# Mutations at the interface of a minibinder with a YdhG-like protein

The target was a YdhG-like domain-containing protein from *Dietzia timorensis*, and the sequence used may represent one domain of it.

Target sequence: MAKPTTIDEYIAPLTPEQAESIEEFRRLGHSAVPDAEEAVKWGHPAIVHPRGTILFVFSAHAKHASIAFTPSTREHFDAQLTDYSTGKGSVKLPYTQEIPSALIKEMMSFRLREFEDDGVLWM

Starting design, an 83-residue minibinder: MNIRELIRLFREIERLMAELQGSEVAKLDDDAFVLYMAFDDARALYEEMMRTGTPRAIRAFARRARRFHRALREYLAYLRRLQ

Predicted starting complex, target first:
């Protein structure tokens, strides 16, 4: 199939558990970001601020879902992320574990505030 | 930096981004994605600088581009050490 250009197209070939994880991030993103837009950027579903800035992205992999924020957002939550595998901006969420939706939404809200209040971008 | 130097800097950033996109190791690294998003931010600032030419737009791009260029070079050096 052609490379997806929408989140719906991205979800279509996924397994049920992959799709469920991506749909949950999508739902949380719209809950945390008023008037959020959607995109697929560099092959990943993205939540986009109405001003055009990509706020965060997420993806499905074989054994885990992944969500990535700016390093400043990810680092702000260091103490709350000790039980997860993390990178500079990413958090890996194995499908065998429940998504910590309240924490993820908190991170999404922090990312939105850092952008709107302080103009923080991806580097 | 003047605008001519900043245009050369952005072209260098584009060249390094092509190197990043060609790396199989980077395709497996979620953190390379932070660099992809930072590139989109830098490109938007570049385009605004080129459109307006204002001192504010020039300074905004210059500051972002210099920081990003350093981070991108450091990441590519890291990838080379993994090979």

The site consisted mostly of strands and loops. It included nonpolar target residues (Trp42, Ile54, Val57, Pro71, Leu121, Trp122, Met123) and polar ones (His61, His64, Ser66, Lys88, Ser90, Lys92). All structures and outcomes were predictions, with no affinity measurements behind them.

Each variant was built on and compared with the reference, the best design up to that point. Mutations always refer to the binder.

## 1. Arg64Gln

In the starting design, Arg64 of helix 4 lay against target Leu121 and hydrogen-bonded to the Met123 backbone. Glutamine was predicted to be advantageous and entered the reference. It kept only the Leu121 contact, so the benefit may have come from removing a positive charge beside nonpolar residues.

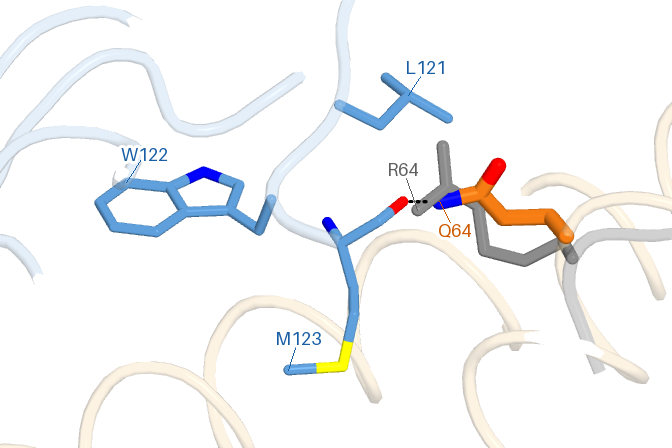
Arg64Gln near target Leu121, Trp122 and Met123, with the old side chain gray, the new one orange and target residues blue. Here and below, any dashes link polar atoms that lie close in one sampled model; only those that persist from model to model count as bonds in the text.

## 2. Asp31Trp/Leu35Met/Ala38Met

On helix 3, Asp31 touched target Lys88, Leu35 touched Met123, and Ala38 met Trp122 and Met123. The modelled interface deteriorated sharply. Trp31 reached target Pro71, Lys88 and Gly89, Met35 found no stable partner, and Met38 kept the alanine's contacts. The binder shifted, perhaps to accommodate the tryptophan, although no mutation was isolated.

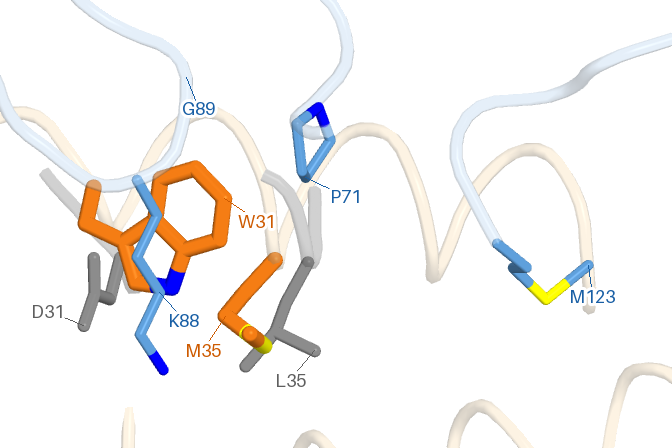
Asp31Trp/Leu35Met with target Pro71, Lys88, Gly89 and Met123.

## 3. Asp41Val

Asp41, on helix 3, rested against target Leu121 and Trp122 and hydrogen-bonded to the Trp122 backbone. Predicted affinity was lower with valine. Both packing contacts survived, which pointed to the missing hydrogen bond as the likely cost.

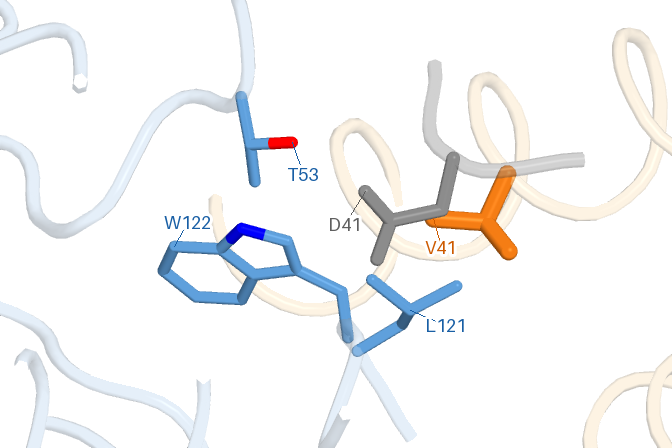
Asp41Val beside target Thr53, Leu121 and Trp122.

## 4. Asp30Ser/Met37Phe/Asp41Phe

The binder's loop residue Asp30 hydrogen-bonded to target Ser90, Met37 contacted Trp42, Ile54 and Trp122, and Asp41 held the Trp122 backbone. The combination was predicted to be severely damaging. The binder could not be placed reliably, so no new contacts could be assigned. Two added rings on one helix face may have crowded the site.

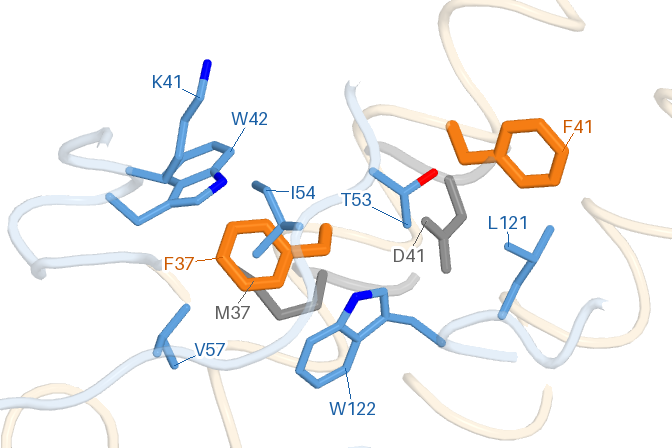
Met37Phe/Asp41Phe among target Trp42, Ile54, Leu121 and Trp122.

## 5. Gln64Tyr

Gln64 touched only Leu121 of the target. With tyrosine the modelled interface improved, and this variant became the reference. Tyr64 covered both Leu121 and Met123 and hydrogen-bonded to the Met123 backbone. A broad, uncharged ring probably suited these two hydrophobic side chains.

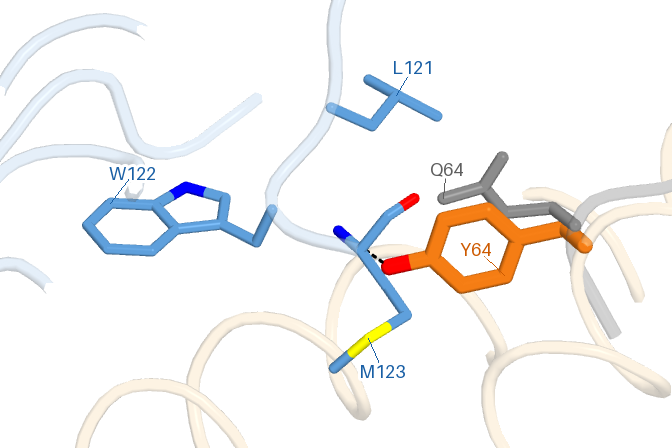
Gln64Tyr with target Leu121, Trp122 and Met123.

## 6. Asp40Tyr

Asp40, on helix 3, formed a salt bridge with target Lys41, hydrogen-bonded to Trp42 and touched Ile54. Tyrosine was predicted to be tolerated, but was not retained. Its packing against Lys41 and Ile54 may have offset the lost polar interactions.

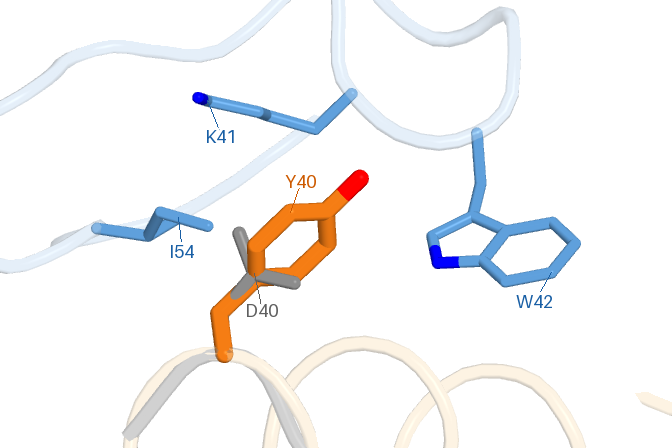
Asp40Tyr near target Lys41, Trp42 and Ile54.

## 7. Asp30Asn/Tyr36Trp/Arg67Phe

Asp30 hydrogen-bonded to target Ser90, Tyr36 lay on Trp42, and Arg67 of helix 4 grazed Met123. Predicted affinity was much lower for this variant. Trp36 preserved the Trp42 contacts and Phe67 met Met123, but Asn30 only brushed the polar patch around target Ser90 and Lys92. Losing the negative charge was one plausible cause, though it was not tested alone.

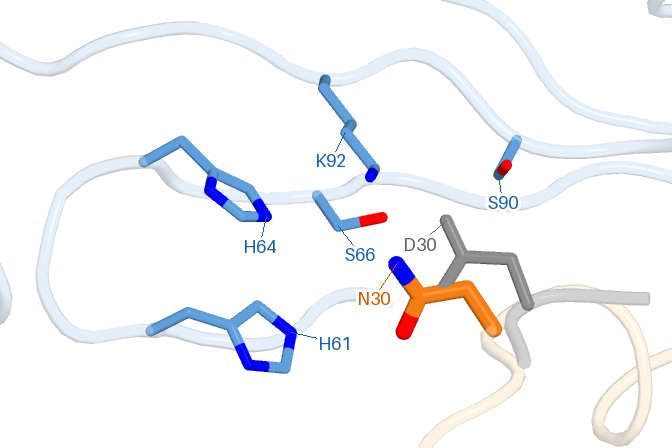
Asp30Asn facing target His61, His64, Ser66, Ser90 and Lys92.

## 8. Tyr36Lys/Ala38Trp/Phe68Trp

Tyr36 contacted target Trp42, Ala38 sat against Trp122 and Met123, and Phe68 of helix 4 also touched Met123. A large deterioration of the modelled interface followed, leaving no dependable placement for the binder. Two tryptophans may have been too bulky around Met123, and lysine also removed an aromatic partner of Trp42.

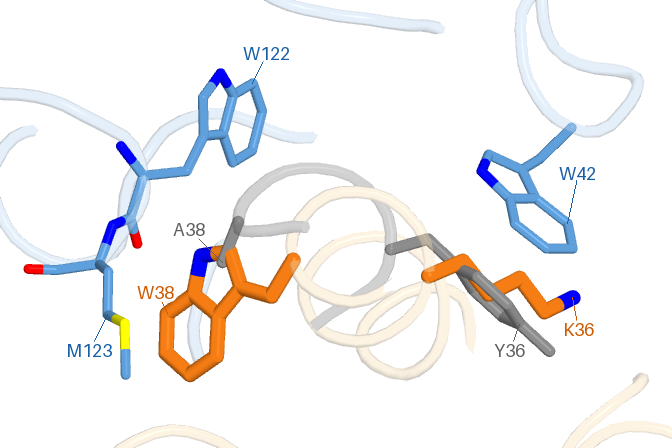
Tyr36Lys/Ala38Trp with target Trp42, Trp122 and Met123.

## 9. Tyr64Phe

This mutation removed the hydroxyl through which Tyr64 bonded to the backbone of target Met123. Predicted affinity was essentially unchanged, and tyrosine stayed. Phe64 still packed against Leu121 and Met123, suggesting that the ring mattered more than the hydrogen bond.

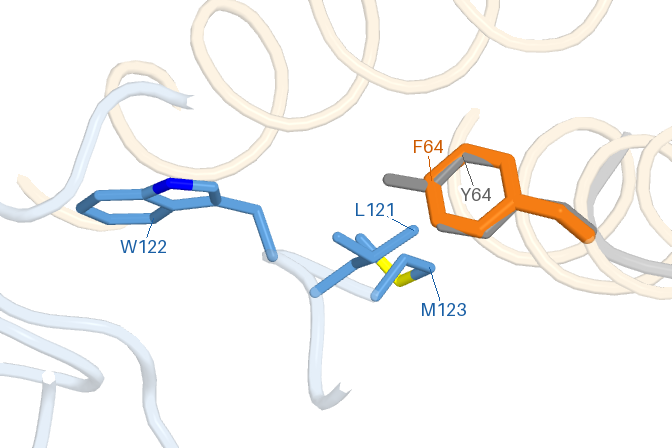
Tyr64Phe beside target Leu121, Trp122 and Met123.

## 10. Asp30Ser/Asp41Tyr/Tyr64Trp

All three original residues made hydrogen bonds to the target: Asp30 to Ser90, Asp41 to Thr53 and the Trp122 backbone, and Tyr64 to the Met123 backbone. Replacing them was predicted to be highly damaging. Ser30 bonded to target Ser66, Tyr41 kept only Leu121, and Trp64 spanned Leu121 to Met123. Losing the Asp41 bonds probably contributed, given the result with valine.

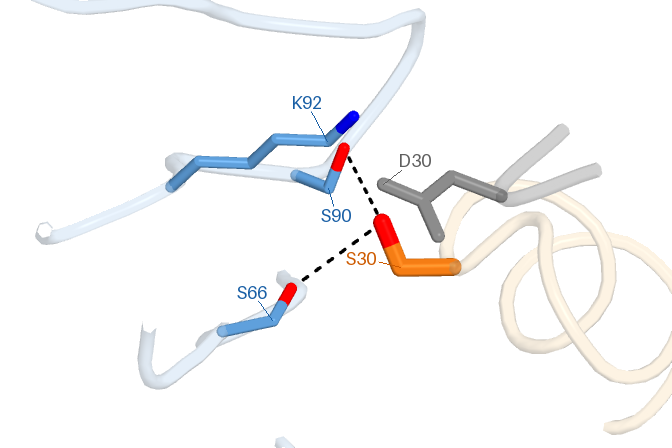
Asp30Ser near target Ser66, Ser90 and Lys92.

## 11. Val34Leu

Val34, on helix 3, touched target Pro71. The modelled interface neither improved nor deteriorated appreciably with leucine, so valine remained. Leu34 also reached target Lys88 and Trp122, indicating room for a slightly larger aliphatic group but little reward for it.

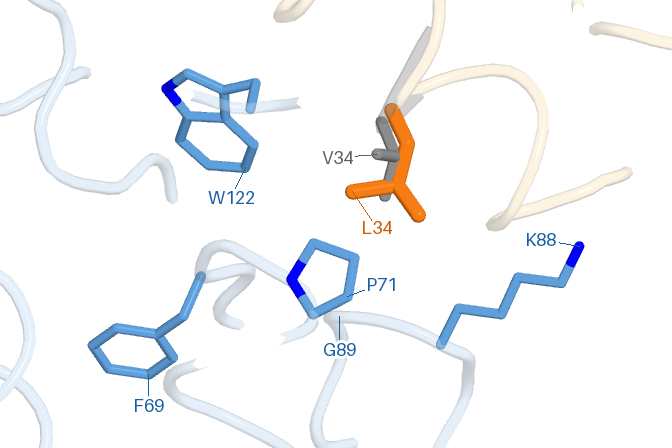
Val34Leu among target Pro71, Lys88 and Trp122.

## 12. Phe33Pro

Phe33, near the start of helix 3, leaned on target His44. Proline gave higher predicted affinity and was carried forward. It kept the His44 contact, while the binder's Asp30 exchanged its hydrogen bond to target Ser90 for bonds to His61 and His64. Proline is often accommodated in a helix's first turn, and here it may have helped position the preceding loop.

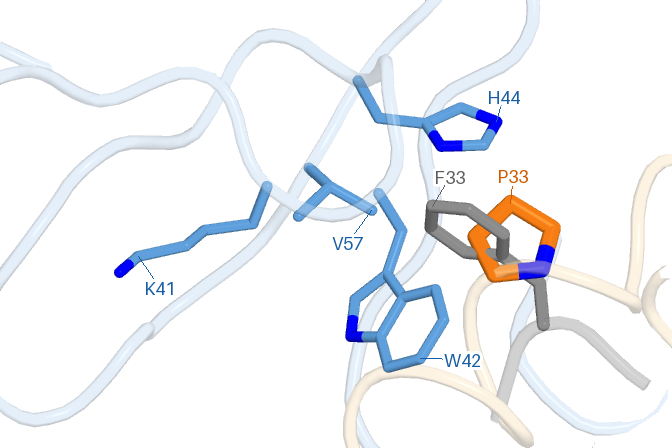
Phe33Pro with target Lys41, Trp42, His44 and Val57.

## 13. Tyr64Arg

Tyr64, lying across target Leu121 and Met123, was returned to the starting arginine. The reversion was predicted to be damaging. Arg64 kept Leu121 and the backbone hydrogen bond but no longer packed against Met123, consistent with a preference for an uncharged ring.

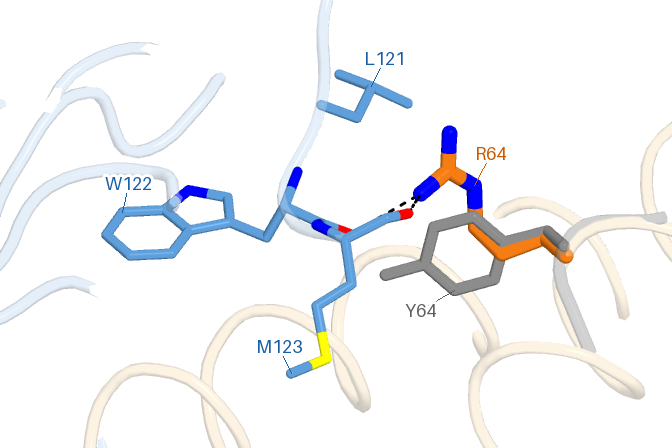
Tyr64Arg near target Leu121, Trp122 and Met123.

## 14. Phe39Ile/Asp41Pro/Tyr64Phe

Phe39 touched target Trp42, Asp41 engaged Leu121 and Trp122, and Tyr64 covered Leu121 and Met123. Here the modelled interface deteriorated. Ile39 still met Trp42 and Phe64 spanned Leu121 to Met123, but Pro41 lost Trp122. Because Tyr64Phe alone had been neutral, suspicion fell mainly on the proline, which removed a hydrogen bond and could strain the helix interior.

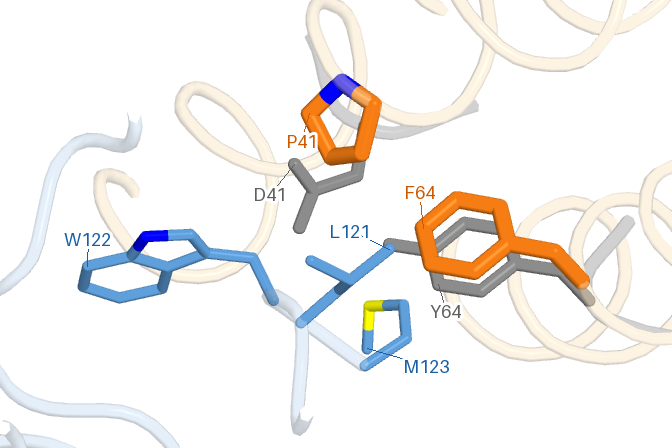
Asp41Pro/Tyr64Phe with target Leu121, Trp122 and Met123.

## 15. Asp30Glu

Asp30 now hydrogen-bonded to target His61, His64 and Ser66 and formed a salt bridge with Lys92. The longer acid left predicted affinity about level and was not adopted. Glu30 kept the His64 and Ser66 bonds and lay against His61 and Lys92, so the patch appeared to accept either carboxylate.

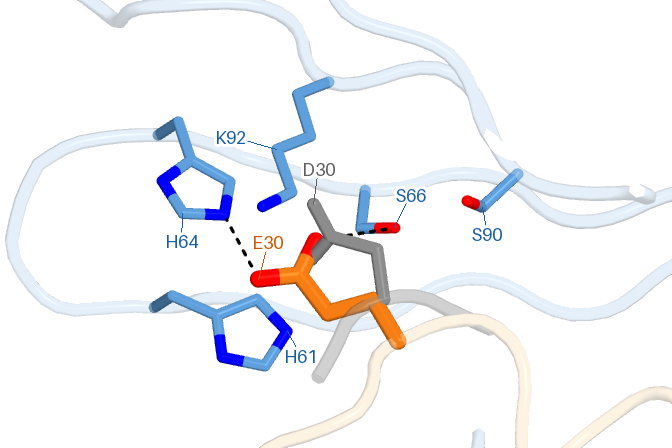
Asp30Glu facing target His61, His64, Ser66 and Lys92.

## 16. Val34Phe

Val34 sat among target Pro71, Gly89 and Trp122. With phenylalanine, predicted affinity was far lower. The ring contacted Pro71, Lys88, Trp122 and Met123, which did not in itself explain the loss. A space that accepted leucine may have been too tight for a rigid aromatic group.

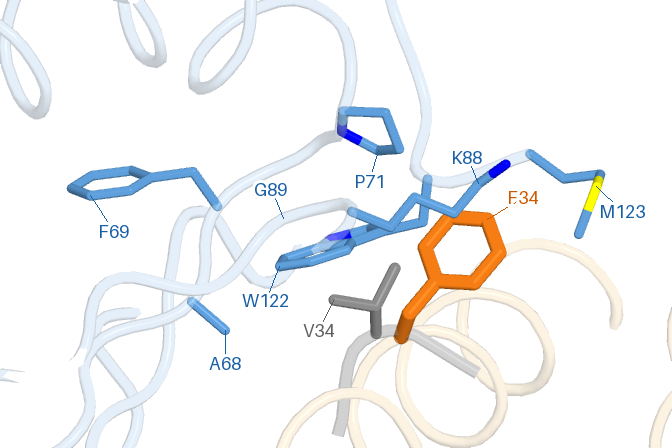
Val34Phe among target Pro71, Lys88, Gly89, Trp122 and Met123.

## 17. Leu35Tyr/Tyr36Phe/Met37Ala

Leu35 made marginal contact with target Met123, Tyr36 lay on Trp42, and Met37 touched Lys41, Trp42, Ile54, Val57 and Trp122. Together the mutations were predicted to be advantageous, and all three joined the reference. Tyr35 bridged target Lys88 and Met123, Phe36 kept Trp42, and Ala37 retained Ile54 and Trp122.

Elsewhere on the binder, Pro33 moved from target His44 to Val57, Asp40 reached Ile54, and Asp41 bonded to Thr53. The smaller residue 37 may have let the helix settle while Tyr35 added packing, but their contributions were not separated.

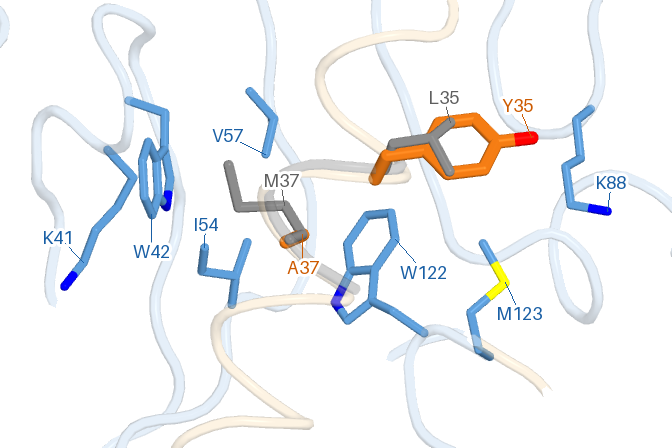
Leu35Tyr/Met37Ala with target Trp42, Ile54, Lys88, Trp122 and Met123.

## 18. Ala38Met

Ala38 faced target Trp122 and Met123. Methionine was predicted to be tolerated, and the reference stood. Met38 additionally reached target Pro71 and Lys88, but the binder's Tyr35 lost Met123, so one contact may simply have displaced another.

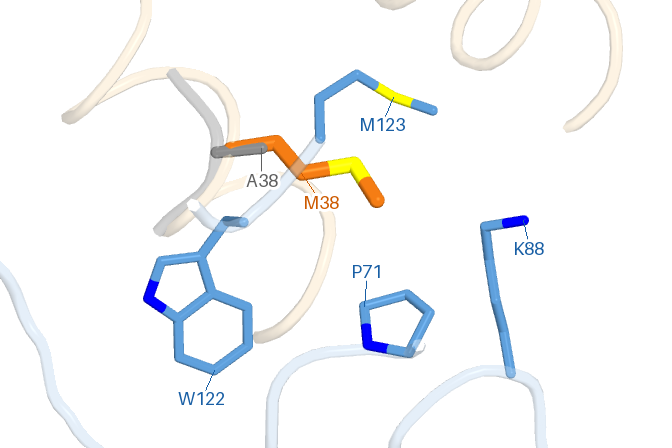
Ala38Met near target Pro71, Lys88, Trp122 and Met123.

## Final design and preferences of the site

Variant 17 was the best overall, differing from the start by Phe33Pro/Leu35Tyr/Tyr36Phe/Met37Ala/Arg64Tyr. Its interface was modelled with confidence and was predicted to be far better than the starting one.

Final sequence: MNIRELIRLFREIERLMAELQGSEVAKLDDDAPVYFAAFDDARALYEEMMRTGTPRAIRAFARYARRFHRALREYLAYLRRLQ

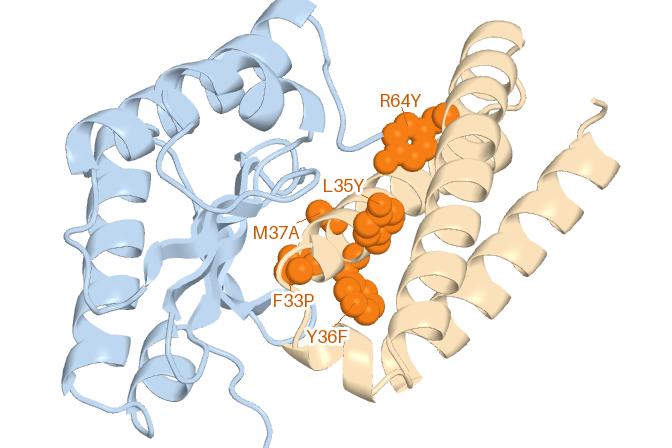
The final complex, with the target pale blue, the binder pale orange and side chains differing from the start as orange spheres.

The predictions favored an interface carried by helix 3, with helix 4 covering target Leu121 and Met123. At binder position 64 they preferred tyrosine or phenylalanine to glutamine, and glutamine to arginine. They also favored proline at 33, valine or leucine at 34, and Tyr35, Phe36 and Ala37 as a set, with Phe36 and Phe39 lying against target Trp42.

Among polar positions, the best models kept Asp41 bonded to the backbone of target Trp122 and an acid at 30 facing target His61, His64 and Lys92. Asp31 held the target backbone from Lys88 to Ser90, although the charges at 30 and 31 were only removed alongside other mutations. Binder positions 38 and 40 accepted methionine and tyrosine, respectively, without gain.

The predictions argued against phenylalanine at 34, arginine at 64 and every tested replacement of Asp41. Each combination that introduced a tryptophan also fared much worse, and reaching more target residues with a larger side chain did not reliably raise predicted affinity.